The target was archaeal translation initiation factor 6: MEIRLETVLGSAEVGLFALPTDRYVILSKEINPSKVRVFQQVLKVDTILTSLADSILVAPFAAGNSNGLLLSKLVVDEELKKIKAALPDLNIHRLDTKYTAVGNLILCNDRGAVVSSLLGKNVAKVVADVLGTETVSSTVANRSYVGSLVAATNVGALVFVDAEDDELKLVEDVLHVNVDTGTVNGGVLFPRSGIAANSSGAIVGALTTGPELMTISRVFQR

The starting binder was this nanobody, numbered sequentially along its chain: QLQLVESGGGLVQAGGSLRLSCTASGFSSTMGWFRQGPGKEREFVASIWSSNRIINYADSVKGRFTISRDNAKNTLYLQMNSLKSEDTAVYYCAAGNVFTDDPEILGELLDYWGKGTRVTVSS

In silico complex, binder last:
């Protein structure tokens, strides 16, 4: 397993520009080719270069695993058509909800999903069907934006430091991974913003300290 | 690690046809053809994703060239019809695991390249 320290577009918040899985990674099309090669080398999956919602950011506009991909309603038809053509056997759905940053509301891997109650039960059922997982509504640190507060893979999850013990246990049980709390990029509380990881490796923001890297390594390495 | 071997190049008269083949030692999600003419930079010709649903052509070859692949044989093809003298080039097979609709980016991101096969179109 490989861990690489990087910046993307001059930012250490490397996770905002990627949606990694164990089968594909969606990367912002604005990423320089030399950085795209790092993602290819570390994550070792098919790399899909695109915009979502005509944005340089990826993370707020999507949540996905090896079985399915949920997109913000702001994702335009041209983007959706390209993604469907690139990943024709993936369950892909543009969520019908008032919340446009759906990637901030959905935490998932291949075994489970934790969703914000803001989505409501009907949308949560769509999430479960698309991802092919059980779905549980919860908070992290008593906050609704569960997708932004956790960086998760099929190996481990790094969670916002103020998460309660019962929230950590829930994430561990639903995603079937070991969990720990930690920061990234020298004290940034939002692990998702600074980490793009799958079972093969992790790209981590360049400001991440040695102690933070030790936690990240323990969480994401088998 | 992935090896690519082109074949099928040769001398052909303008208006003629050639079919290029590229055999890969293993599977790759994206395959494509690039070419380098005399005194010119390497340029994109065509690309195809593993689904065979996403095919891109350079404007200069659209309607005349057809890219295809046989995933079971790990083989890429380029059918070149209505050949022109400006099609004279060394044609390179390339492969990688990246999807993009930007041909400038694609050429920088494909990791595996063949040695090329020469196509000469005489008038």

All structures and changes in binding described here were computed, not measured in the lab.

## Design 1: position 105

The first design put tyrosine in place of Ile105, a residue in the binder's CDR3 loop that rested against the target's Pro33. Predicted affinity turned out far lower than that of the starting binder, which remained the current lead. No reliable binding arrangement emerged, so it was only a guess that the larger ring fitted poorly in this version of the loop.

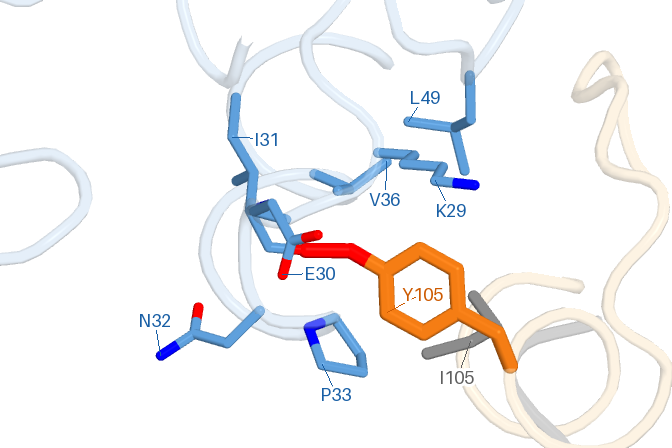
Tyrosine (orange) in place of Ile105 (gray), with target residues in blue, including Ile31, Pro33 and Leu49. Dashes in these pictures mark polar contacts in a single prediction; some don't hold up in repeat predictions, and the text doesn't count them.

## Design 2: position 108

Leucine went in place of Glu108, a CDR3 residue that touched the target's Pro33 and hydrogen-bonded through its own backbone to Arg37 in the same helix. The variant was predicted to keep about the affinity of the current lead and was not carried forward. Both contacts survived, suggesting that neither needed the carboxylate.

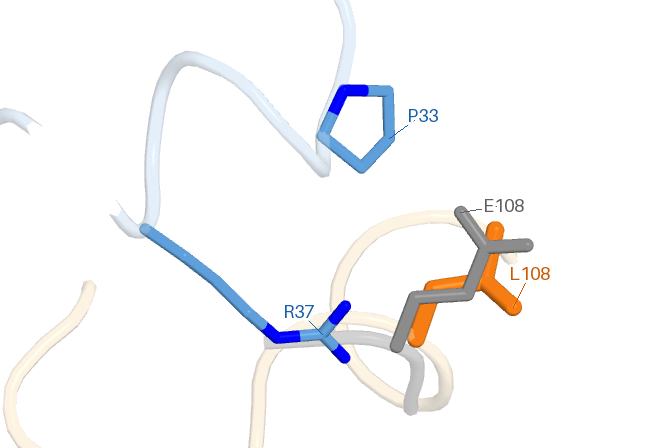
Leucine in place of Glu108, beside the target's Pro33 and Arg37.

## Design 3: position 29

In CDR1, Ser29 hydrogen-bonded to the target's Asp46, a loop residue just before a strand. Carrying tyrosine in its place, the binder was modelled to underperform the current lead by a wide margin. It could not be placed on the target with confidence. Tyrosine also has a hydroxyl, but probably held it too far out to stand in for serine's.

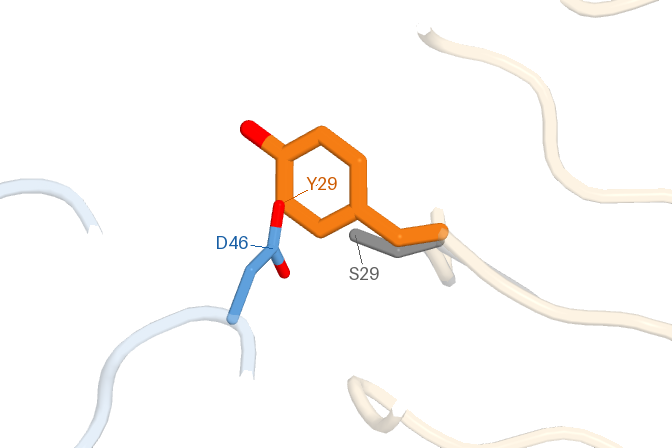
Tyrosine in place of Ser29, overlaid on the earlier design's pose near the target's Asp46.

## Design 4: position 54

Valine went in place of Ile54, a CDR2 residue that leaned on Ala85 and Ala86 of a target helix. The computed outcome was a gain in binding, and this design became the current lead. Valine, one carbon smaller, made no consistent contact with the target, so the contacts did not explain the gain.

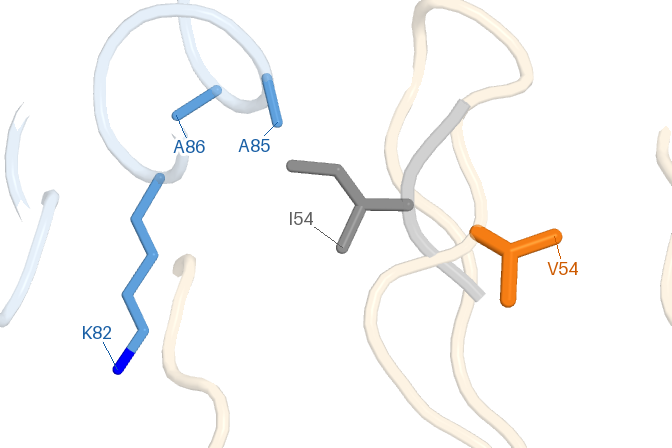
Valine in place of Ile54, with the target's Lys82, Ala85 and Ala86.

## Design 5: position 105 with Val54

Tyrosine in place of Ile105, the neighbour of the target's Pro33, was now tried alongside Val54. The variant was expected to bind far more weakly than the current lead and was dropped. Yet the tyrosine lay against the target's Pro33 and Leu49 and hydrogen-bonded to the backbone of its Ile31. These added contacts left the loss unexplained.

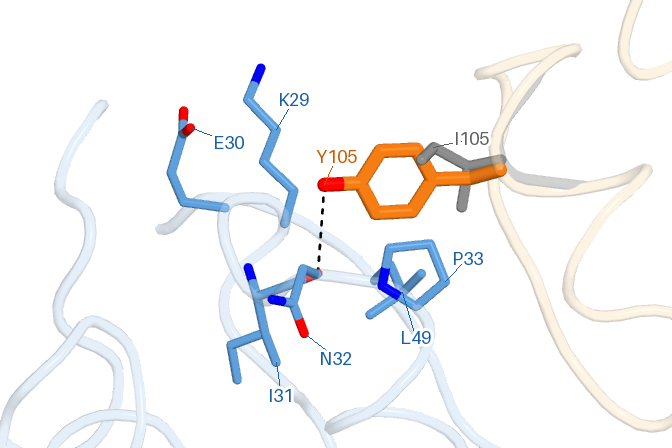
Tyrosine in place of Ile105, among the target's Ile31, Pro33 and Leu49.

## Design 6: position 108 with Val54

Leucine again went in place of Glu108, which contacted the target's Pro33 and Arg37. Predicted affinity turned out essentially unchanged, and the current lead kept its glutamate. Leucine preserved the packing and the backbone hydrogen bond, as one would expect if the main chain did much of the work here.

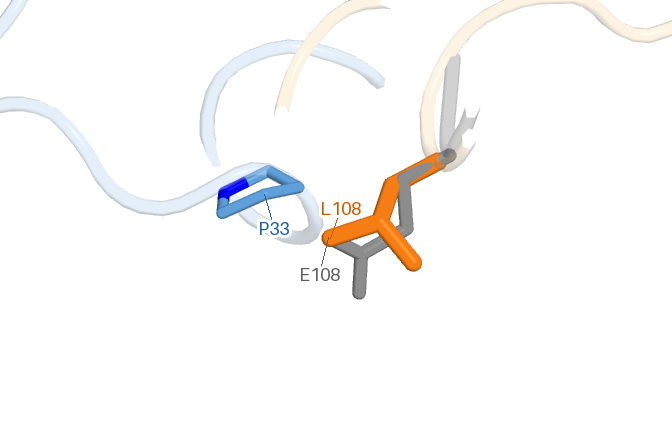
Leucine in place of Glu108, next to the target's Pro33.

## Design 7: positions 98, 99, 100 and 111

This design put isoleucine in place of Val98, leucine in place of Phe99, asparagine in place of Thr100 and lysine in place of Asp111. The first three of the old residues lay along the target's Thr47–Leu49 strand. Phe99 paired backbone to backbone with Thr47 and Leu49 while nestling against the target's Ile48 and Ala86, and Asp111 formed a salt bridge with the target's Arg37.

The variant was predicted to lose much of its affinity, and no dependable complex was obtained. Disturbed strand packing and a lysine facing arginine were both plausible causes, but they could not be separated.

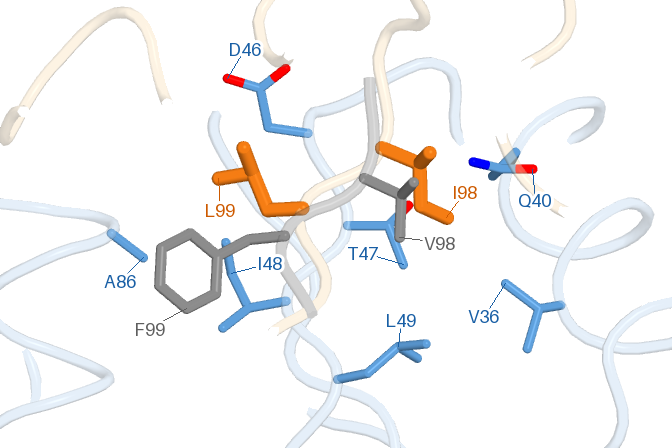
Leucine in place of Phe99 and isoleucine in place of Val98, overlaid on the earlier pose along the target's Thr47, Ile48 and Leu49.

## Design 8: positions 29, 99, 100 and 108

Alanine went in place of both Ser29 and Phe99, asparagine in place of Thr100 and aspartate in place of Glu108. On the target, the serine had bonded to Asp46, the phenylalanine and threonine had lined the strand, and the glutamate had met Pro33 and Arg37.

With these changes the binder fell far short of the current lead in predicted binding, and its position on the target was uncertain. Losing an aromatic ring and a hydrogen-bonding hydroxyl could well have contributed, though no single change could be blamed.

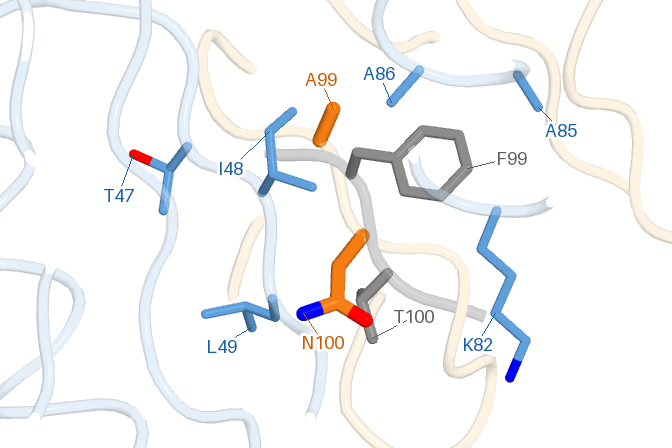
Alanine in place of Phe99 and asparagine in place of Thr100, overlaid on the earlier pose by the target's Ile48, Leu49 and Ala86.

## Design 9: position 101

Glutamate went in place of Asp101, the CDR3 residue that lay against the target's helical Lys82 and formed a salt bridge with it. The modelled outcome was a loss of binding, so aspartate stayed. The bridge persisted, but the longer side chain brought its charge near the target's Glu78, and repulsion was the likely cost.

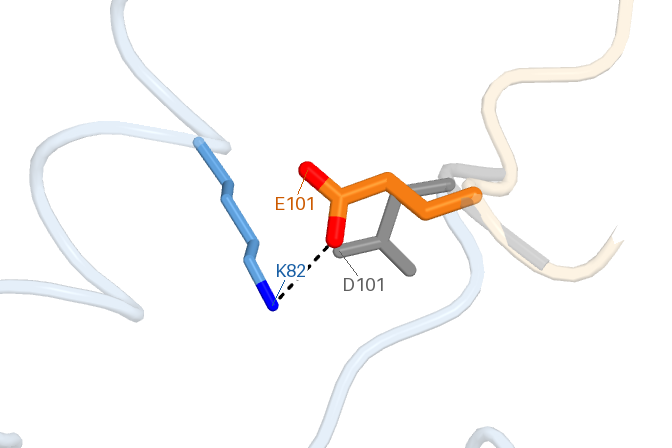
Glutamate in place of Asp101, beside the target's Lys82.

## Design 10: position 51

Arginine went in place of Ser51, a CDR2 residue that only grazed the target's Ala85 and Pro88. The variant was expected to bind more strongly and became the current lead, now carrying Arg51 and Val54. The arginine formed a salt bridge with the target's Asp46 and lay against Pro88, while the binder's Asn52 gained contact with Ala85 and Pro88. A long, positive side chain apparently reached an acid that serine could not.

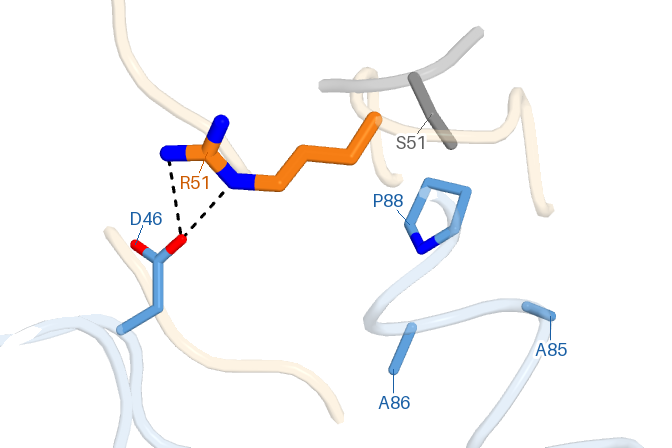
Arginine in place of Ser51, with the target's Asp46, Ala85 and Pro88.

## Design 11: positions 29, 99, 100 and 109

The changes were isoleucine in place of Ser29, serine in place of Phe99, tyrosine in place of Thr100 and lysine in place of Leu109. The first three positions had engaged the target's Asp46 and the adjoining strand. Leu109 had covered the target's Pro33 and Val36, its backbone bonding to Gln40 in that helix.

Computed affinity turned out far lower than the current lead's, with no trustworthy arrangement to inspect. Polar groups at two hydrophobic contacts may have hurt, as may the extra bulk at the other two positions.

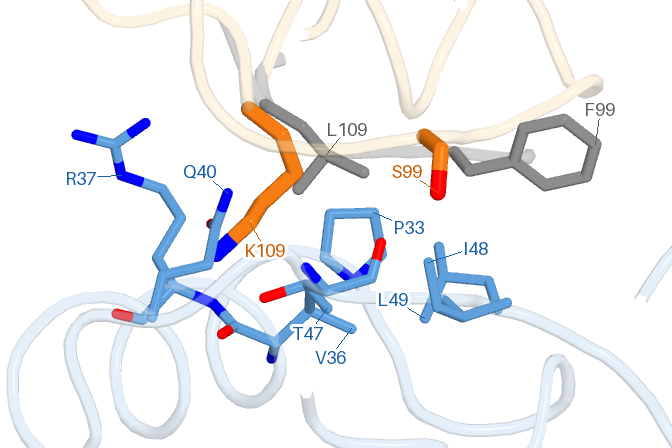
Serine in place of Phe99 and lysine in place of Leu109, overlaid on the earlier pose near the target's Pro33, Val36 and Ile48.

## Design 12: positions 49, 51, 99 and 105

Tyrosine went in place of Trp49, serine in place of Arg51, isoleucine in place of Phe99 and valine in place of Ile105. Trp49, in CDR2, had spanned the target's Asp46, Ile48 and Ala86 and hydrogen-bonded to the Ala86 backbone. The other three had chiefly met the target's Asp46, strand and Pro33, respectively.

The variant was predicted to lose a great deal of affinity against the current lead, and its binding mode was unresolved. All four side chains had shrunk, presumably sacrificing packing along with the arginine's salt bridge.

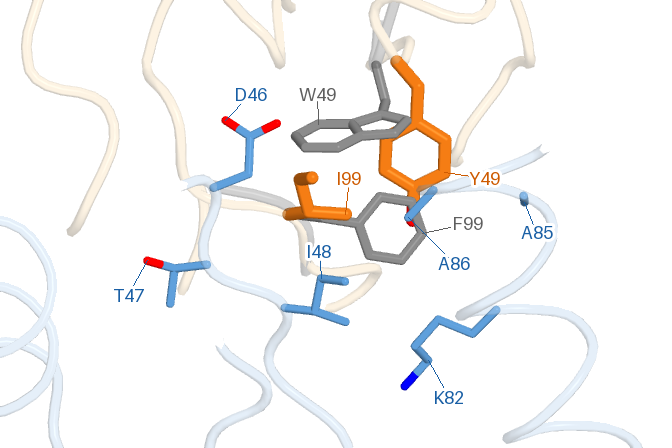
Isoleucine in place of Phe99 and tyrosine in place of Trp49, with the target's Asp46, Ile48 and Ala86.

## Design 13: position 105 with Arg51 and Val54

Ile105 still rested on the target's Pro33. With tyrosine in its place, the binder underperformed the current lead in predicted binding and was set aside. The tyrosine touched Pro33 and bonded to the target's Ile31 backbone. Elsewhere, the binder's Asn52 bonded to the target's Ala85 backbone, and the binder's Leu109 reached the target's Leu49. Again the contacts offered no reason for the loss.

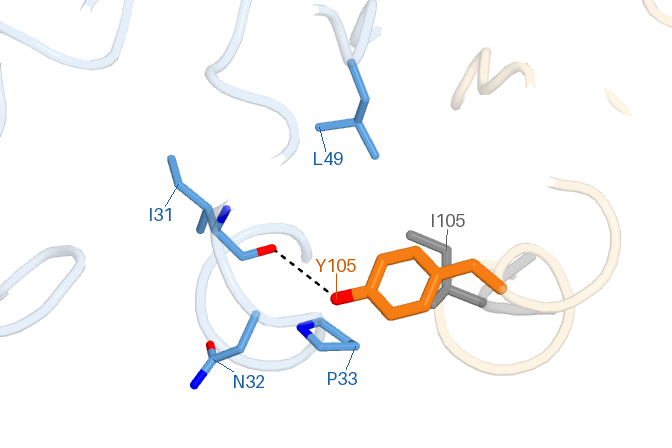
Tyrosine in place of Ile105, near the target's Ile31, Asn32, Pro33 and Leu49.

## Design 14: position 29 with Arg51 and Val54

Tyrosine went in place of Ser29, which now shared the target's Asp46 with the binder's Arg51. The computed outcome was a large loss of binding, and serine stayed. As before, no convincing complex formed, consistent with there being little room for a ring beside Asp46.

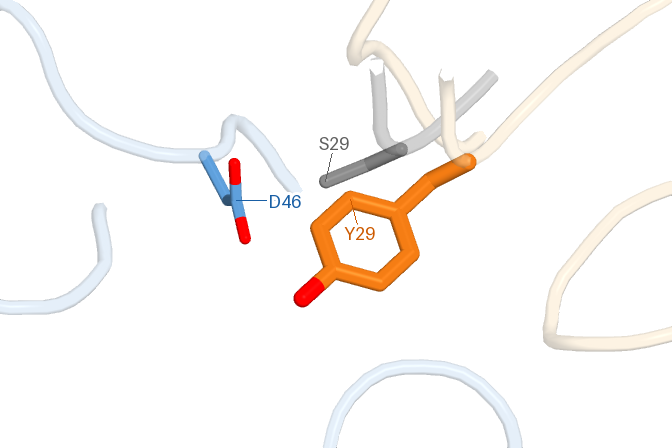
Tyrosine in place of Ser29, superimposed on the earlier pose beside the target's Asp46.

## Design 15: positions 97, 105, 107 and 108

CDR3 received histidine in place of Asn97, tyrosine in place of Ile105, arginine in place of Gly107 and leucine in place of Glu108. Asn97 had touched the target's Asp46 and paired with the backbone of its Thr47. Ile105 and Glu108 had met the target helix at Pro33, while Gly107 had no lasting contact.

The variant was expected to bind more strongly than the current lead and replaced it. His97 kept the backbone pairing and added a hydrogen bond to Asp46. Tyr105 bonded to the target's Ile31 backbone and covered Pro33 and Leu49. Leu108 retained the glutamate's contacts, Arg107 found no regular partner, and Leu109 gained packing against the target's Arg37.

The histidine's new bond was a tempting explanation, but no design isolated it. Since Tyr105 alone had always lowered predicted binding, its companions either accommodated it or outweighed its cost.

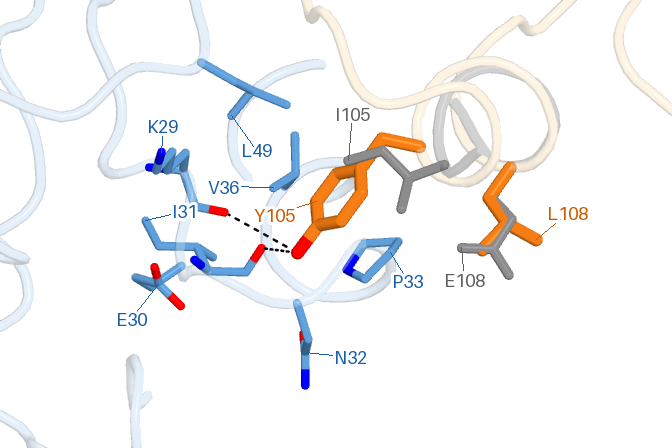
Tyrosine in place of Ile105 and leucine in place of Glu108, with the target's Ile31, Pro33, Val36 and Leu49.

## The best design and what the target favored

Design 15 was the best overall, with a confidently modelled interface and predicted binding far above the start. It carried Arg51, Val54, His97, Tyr105, Arg107 and Leu108: QLQLVESGGGLVQAGGSLRLSCTASGFSSTMGWFRQGPGKEREFVASIWSRNRVINYADSVKGRFTISRDNAKNTLYLQMNSLKSEDTAVYYCAAGHVFTDDPEYLRLLLDYWGKGTRVTVSS

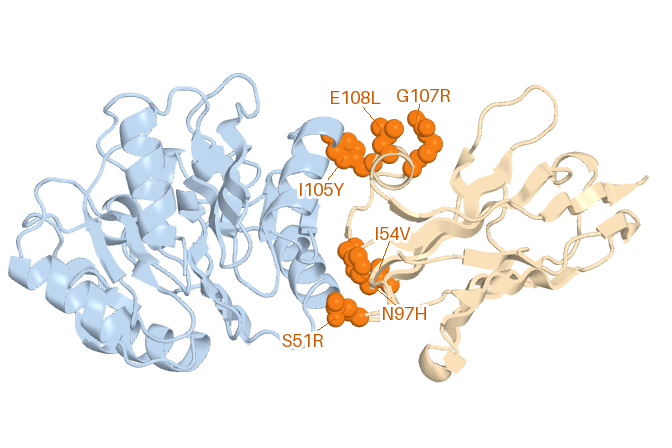
The whole final complex, with the target pale blue, the binder pale orange and the side chains that differ from the start as orange spheres.

The predictions favored a binder that paired its backbone at positions 97 and 99 with the target's Thr47–Leu49 strand, supported by Val98 and Thr100, and set the aromatic Trp49 and Phe99 against the target's Ile48 and Ala86. Every design that replaced either ring fared far worse, though always with other changes present. Around the target's Asp46, they favored hydrogen-bond donors and positive charge: a small serine at 29, a long arginine at 51 and, in combination, histidine at 97. Aspartates at 101 and 111 met the target's Lys82 and Arg37, and hydrophobic side chains at 105 and 109 covered the helix around its Pro33. Valine was preferred to isoleucine at 54, while 108 accepted glutamate or leucine.

The changes to avoid were tyrosine at 29, the longer acid at 101, and tyrosine at 105 on its own, however attractive its extra contacts looked.